# Editing a nanobody against an ACT domain-containing protein

A leucine flanked by glutamates marks the β-sheet face of the target, an ACT domain-containing protein from a Gemmatimonadota bacterium. A proline-bearing loop borders this mixed greasy and acidic surface, against which the starting nanobody is modelled.

Target: MIARYRLSALMENSSALLLRFFACLVRHRIEILGIACTNPAGSPVYEMELSVRADADHVRRAVKQIGAFVGVVEIDYRMEEDDAPQVPSSRGGS

Starting nanobody: QVQLQESGGGLVQAGGSLRLSCAASGSTFSINNMGWYRQAPGKQRELLASIRWSGRTSYADSVKDRFTISRDNAKNTVYLQINSLKPEDTAVYYCNSIEYLSSRSRIDYWGQGTQVTVSS

Co-folded model of the target and the binder:
Amino acid sequence: MIARYRLSALMENSSALLLRFFACLVRHRIEILGIACTNPAGSPVYEMELSVRADADHVRRAVKQIGAFVGVVEIDYRMEEDDAPQVPSSRGGS
Amino acid sequence: QVQLQESGGGLVQAGGSLRLSCAASGSTFSINNMGWYRQAPGKQRELLASIRWSGRTSYADSVKDRFTISRDNAKNTVYLQINSLKPEDTAVYYCNSIEYLSSRSRIDYWGQGTQVTVSS
Repeated sequence: MIARYRLSALMENSSALLLRFFACLVRHRIEILGIACTNPAGSPVYEMELSVRADADHVRRAVKQIGAFVGVVEIDYRMEEDDAPQVPSSRGGS
Repeated sequence: QVQLQESGGGLVQAGGSLRLSCAASGSTFSINNMGWYRQAPGKQRELLASIRWSGRTSYADSVKDRFTISRDNAKNTVYLQINSLKPEDTAVYYCNSIEYLSSRSRIDYWGQGTQVTVSS
């Protein structure tokens, strides 16, 4: 089933790692909708956030492979809730 | 360097609630993983709740229906809402912060703790 996901990664600043990261997404047929990359002051690691559209199994496999890359501290993903109505309890929790 | 200061503990009756706060110093709060632990006398320190830099939360089974962790990156603060308190929740509550220096190196920081005492 194809859905939207948010991928969140902490990774070292390396051009080679960045190329492997995106090559892995392409290989798993993950459509990138948006990219944000930030580096908090004083930190030797990047925060990478992506909005993607993909099959659930493809995201799961890609995240597992990327998590094993040298230089990736952590990677995580969650399904995005888009235009669907929000349940009240989820608004009170963050 | 990260310094952590817990607050919000105290004496409360069973069934009551408290909101614990942990104020953190440093510039990397938004990418640090944060957690709450507790330690009762004679027992080992136990992990209660964690919140990743990404916002994903995790809870120990013993508390997941009663405790809620949250973070406010603008205030460099992590919170633990503790509801429906029981005498067995009596403990010192500690805040923890994990700062990653690389994929192979991290620093764990700990606060000095805040006492929570639940009377029946």

Structures and outcomes alike are computed, not measured, with each effect inferred by comparing how predicted interfaces score. Numbering is sequential along each chain rather than by an antibody scheme. Each variant is built on the best design so far and compared with it, and edits are kept only where stated.

## T28L/I31Y/W53T

In CDR1, T28 rests on target S43, and I31 on target L10 and P40. W53 in CDR2 covers target S8, A9, L10 and E47 and hydrogen-bonds to E74. The variant is level by the score. The nanobody shifts, with L28 grazing target A41, Y31 meeting P40 and T53 bonding to E47. Binder R52 gains contacts with target S8, L10 and E47, perhaps compensating for the missing ring.

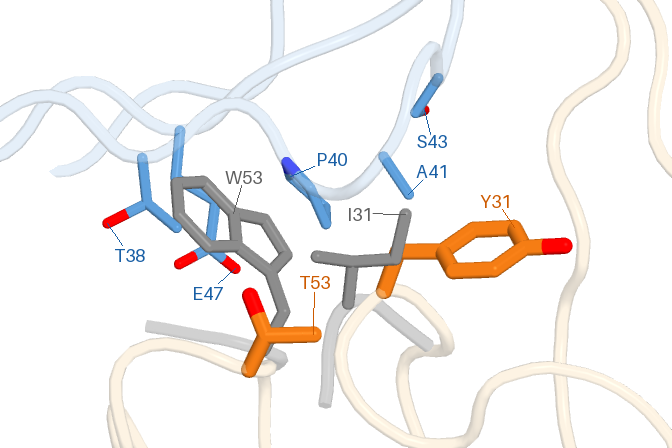
W53T and I31Y near target P40 and E47, with the old binder laid onto the new pose, old side chains gray, new ones orange and target residues blue. The close-ups each come from a single predicted structure, whose polar contacts are dashed; a bond that most other predictions lack is treated as absent in the text.

## S27T/Y100D

S27 in CDR1 hydrogen-bonds to the backbone of target A41, and Y100 in CDR3 leans on target V73. The pair is predicted to weaken binding greatly. The model cannot place the nanobody reliably. A carboxylate would suit a valine neighbor poorly, though S27T may also contribute.

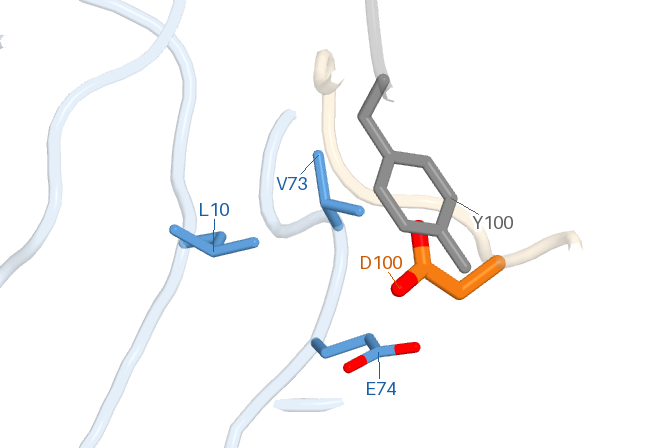
Y100D beside target L10, V73 and E74, with the variant laid onto the earlier pose.

## S27T/S30A/S103V

S27 again bonds to target A41, while S30 skims target P40. In CDR3, S103 bonds to target E12 through both backbone and side chain and contacts G71 and V73. This variant is far inferior by the score, and no dependable pose emerges. Valine cannot supply serine's side-chain hydrogen bond, but S27T, shared with the previous variant, is also a suspect.

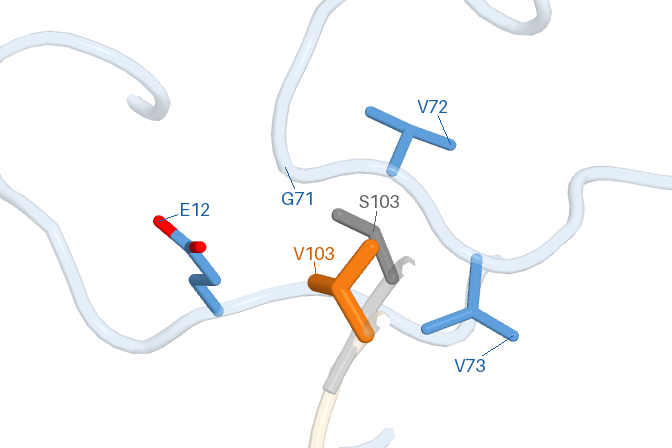
S103V near target E12, G71 and V73.

## S30T/S103R

The same two serines, one near target P40 and the other bonded to target E12, take polar replacements. Predicted binding is essentially unchanged. T30 meets target S43. R103 keeps the backbone bond to E12 and reaches the backbone of target G67, F69 and V72, plausibly making up for the lost hydroxyl.

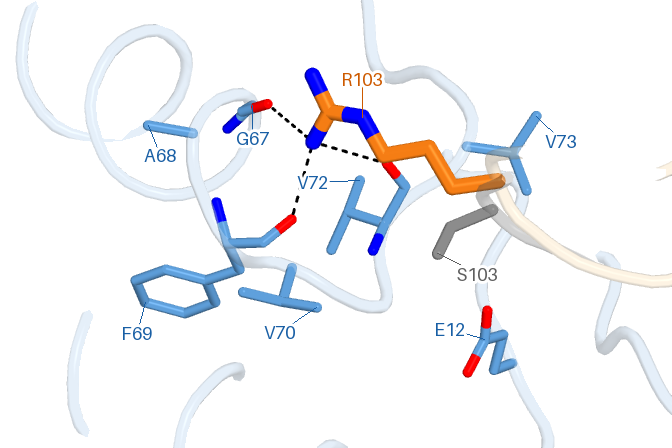
S103R with target E12, G67, F69 and V72.

## S27N/R56W

S27 holds the backbone of target A41, and R56 in CDR2 forms a salt bridge with target D76 and bonds to the Y77 backbone. The variant outperforms the starting design in silico by a wide margin, and both edits are carried forward.

N27 has no stable partner, whereas W56 spreads over target R6, S8, D76, Y77 and R78 and hydrogen-bonds to D76. The pose shifts, bringing binder R52 onto target S8 while binder I31 and N33 lose contacts. An indole probably suits this patch because it can lie against the arginines, which would repel another positive charge, although the edit is not tested alone.

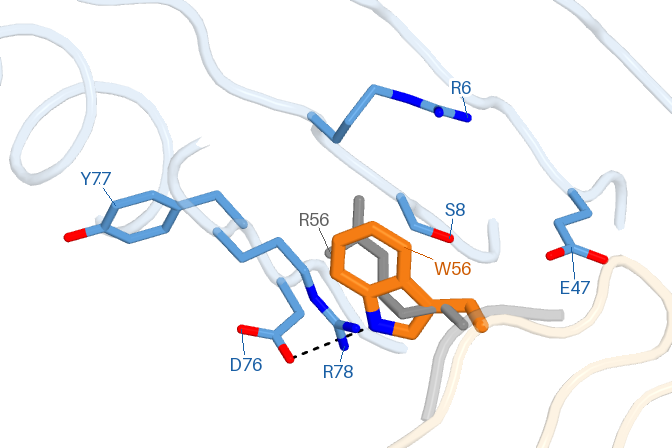
R56W among target R6, S8, D76, Y77 and R78, with the old binder laid onto the new pose.

## I31L/L101F/S103D

I31 now only brushes target P40, and L101 in CDR3 brushes target P44, while S103 still bonds to target E12. The combination is computed to be strongly unfavorable. L31 and D103 make no lasting contact, F101 grazes target V73, and binder R52 loses packing against target S8 and E74. Repulsion between D103 and target E12 is a likely cause.

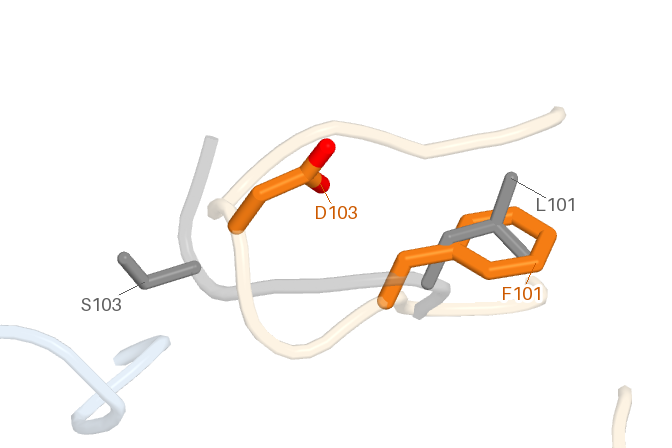
S103D and L101F, with the old binder laid onto the new pose and no target residue close enough to draw.

## R52K/W56R

R52 in CDR2 hydrogen-bonds to target S8, lies against L10 and E47, and forms a salt bridge with E74. W56 covers the patch around target D76. By the model, this variant is less likely to bind. The pose shifts, R56 resumes its original contacts and K52 holds only target E74. Binder S54 and T57 lose their bonds to target E47 and R78, suggesting that the tryptophan helps seat the whole loop.

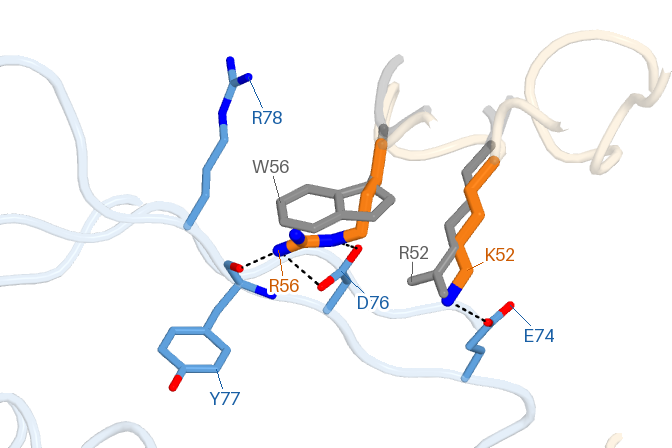
W56R and R52K near target E74, D76 and Y77, with the old binder laid onto the new pose.

## N32Y/N33Y

In CDR1, N32 hydrogen-bonds to target S43 and the V45 backbone, and N33 lightly meets target L10 and E74. The score shows no real difference. Y32 lies against target T38 and P40, and Y33 against L10, apparently an even trade of hydrogen bonds for packing.

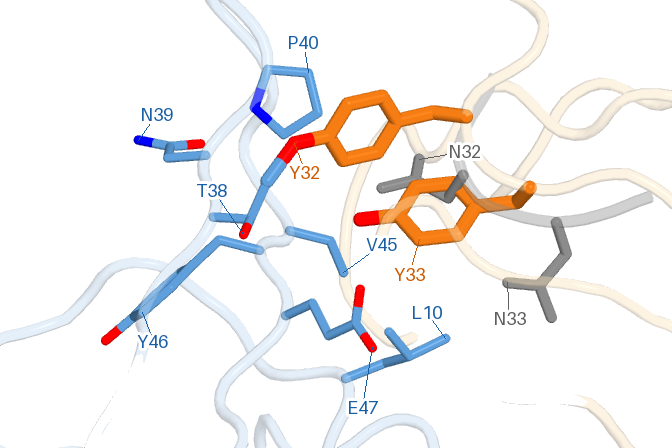
N32Y and N33Y beside target L10, T38 and P40.

## S54N/T57Y

Within CDR2, S54 hydrogen-bonds to target E47 and E49, and the T57 backbone bonds to target R78. The variant underperforms badly in silico. In a shifted pose, N54 bonds to target S8, binder R52 loses that partner, and Y57 meets G92 in the target's tail. Serine's compact hydroxyl may fit the two glutamates in a way that the longer amide cannot.

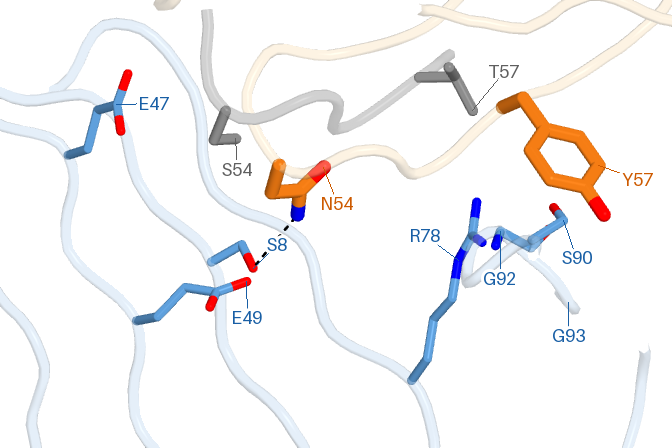
T57Y and S54N with target S8, E47, E49, R78 and G92.

## R52Q/S102L

R52 links target S8 and E74, while S102 in CDR3 sits loosely near target E12, P44 and V45. These edits are predicted to weaken binding severely, leaving no trustworthy pose. Glutamine cannot form the salt bridge, which is a plausible reason, but the leucine's effect cannot be separated from it.

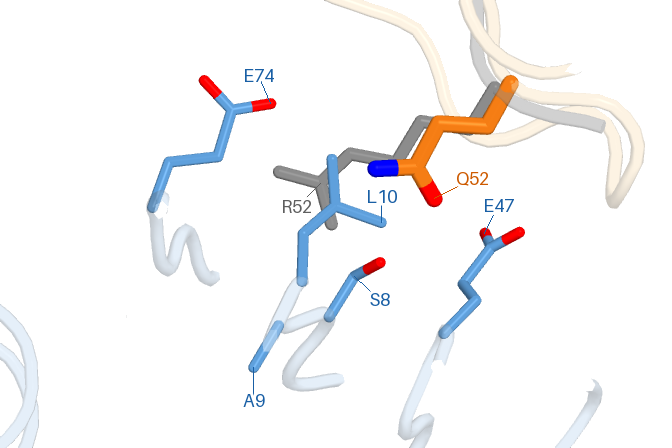
R52Q near target S8, E47 and E74, with the variant laid onto the earlier pose.

## R52I/S54N

R52 pairs with target E74 and S8, and S54 with target E47 and E49. The result is inferior by the score. I52 only grazes target S8, and N54 again bonds to S8 in place of the glutamates. Binder W53 gains packing on target L10, E47 and M48, which seemingly cannot replace the polar network.

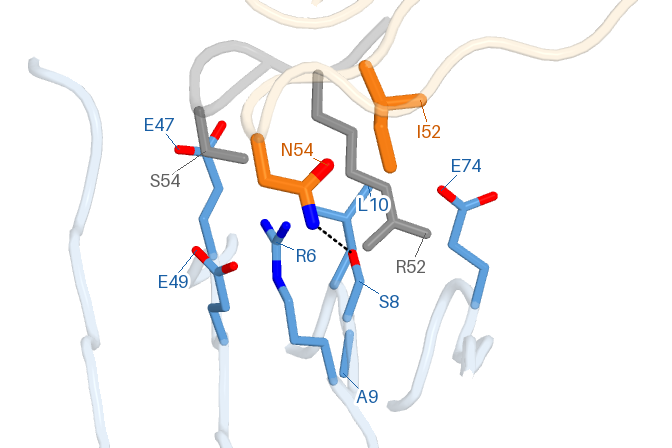
R52I and S54N near target S8, E47, E49 and E74.

## S30Y/N33T/Y100A

S30 skims target A41, N33 skims L10 and E74, and Y100 fills the hydrophobic patch of target L10, V45 and V73. The model finds this variant much less likely to bind. Y30 reaches target S43 and T33 stays loosely near L10, but A100 retains only V73. A methyl group is probably too small to cover the patch.

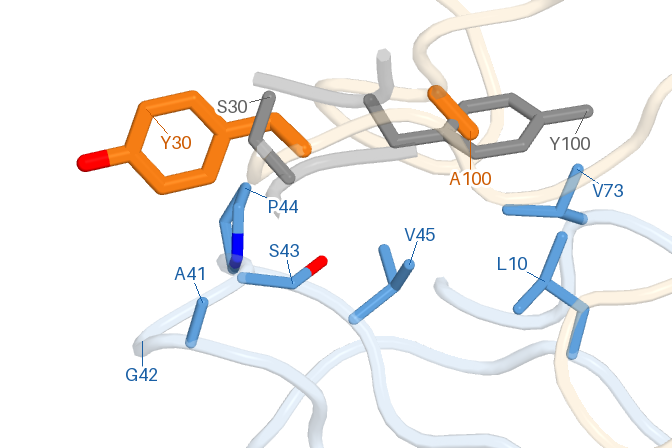
Y100A and S30Y with target L10, S43, V45 and V73.

## S30W/E99M

S30 makes only glancing contact with target A41, and E99 in CDR3 has no regular partner. The pair is computed to be favorable, and both edits are kept. W30 lies along target P40, G42, S43 and P44, and the backbone of binder W53 gains a bond to target E47. Prolines offer good surfaces for an aromatic ring. M99 has no steady contact, but removing a negative charge near an acidic site could also help.

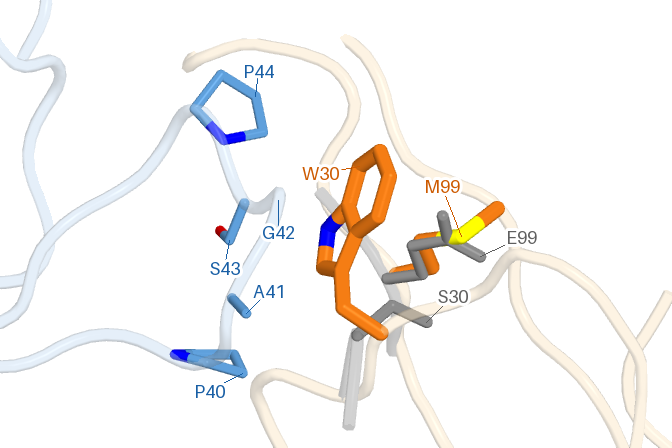
S30W and E99M, with the target loop from P40 to P44.

## Y100D/S102D

Y100 covers target L10, V45 and V73, and S102 lies loosely beside target E12. The variant proves far inferior by the score, with no reliable placement. Aspartates here would probably both uncover the hydrophobic patch and repel target E12.

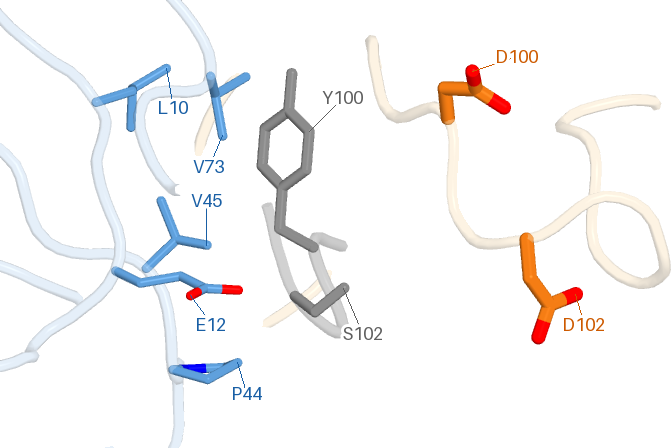
Y100D and S102D near target L10, E12, V45 and V73, with the variant laid onto the earlier pose.

## I31M/N32V/W53I

I31 brushes target P40, N32 bonds to target S43, and W53 now rests on target N39 and P40 with its backbone bonded to E47. The edits are predicted to weaken binding. M31 finds no partner, V32 meets target L10 and P40, and I53 contacts T38. Binder W30 also loses target P44, and W56 its bond to D76. Since an earlier variant tolerated T53, the cost may lie in the combination or the current pose.

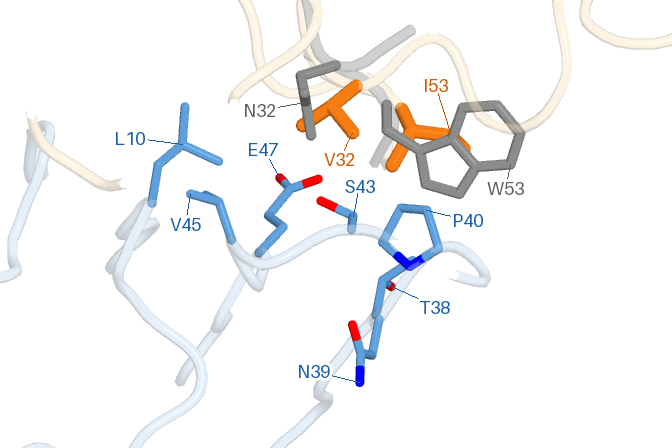
W53I and N32V among target L10, T38, P40 and E47.

## T28S/R52K/S58N

Neither T28 in CDR1 nor S58 in CDR2 holds the target steadily, while R52 bonds to target S8 and pairs with E74. The variant outperforms the best design so far in silico, and all three edits are kept.

K52 preserves the bonds to target S8 and forms salt bridges with both E74 and D76, although binder W56 loses its bond to D76. S28 stays free, and N58 grazes target D76 and R78. The extra salt bridge may explain the gain. The earlier setback with K52 therefore probably reflects the accompanying loss of W56.

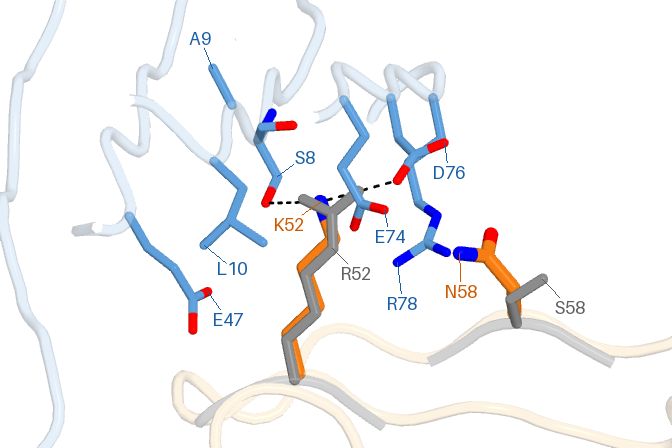
R52K and S58N with target S8, E74, D76 and R78.

## What the target asks of a binder

The best design overall carries S27N/T28S/S30W/R52K/R56W/S58N/E99M. It is far superior to the start by the score, and its interface is predicted with confidence.

Final nanobody: QVQLQESGGGLVQAGGSLRLSCAASGNSFWINNMGWYRQAPGKQRELLASIKWSGWTNYADSVKDRFTISRDNAKNTVYLQINSLKPEDTAVYYCNSIMYLSSRSRIDYWGQGTQVTVSS

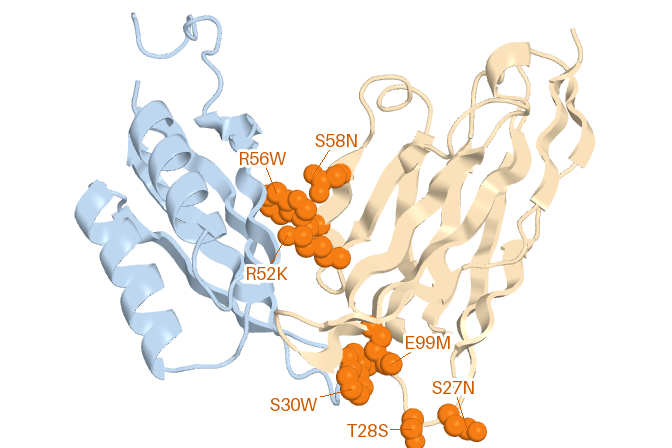
The final complex, with the target pale blue, the binder pale orange and side chains that differ from the start as orange spheres.

The predictions favor large aromatics at three binder positions: W56 over target R6, D76 and R78, W30 along the loop from P40 to P44, and Y100 on L10, V45 and V73. Between them, CDR2 supplies the polar core. Position 52 needs a positive charge for target E74, with lysine also reaching D76, and position 54 favors serine for target E47 and E49. Position 103 suits a hydrogen-bond donor near target E12, either serine or arginine.

Variants with aspartate at binder positions 100, 102 or 103, alanine at 100, a neutral residue at 52, asparagine at 54 or threonine at 27 all fare worse in the model and are best avoided. Because every variant combines edits, these preferences for individual positions remain inferences.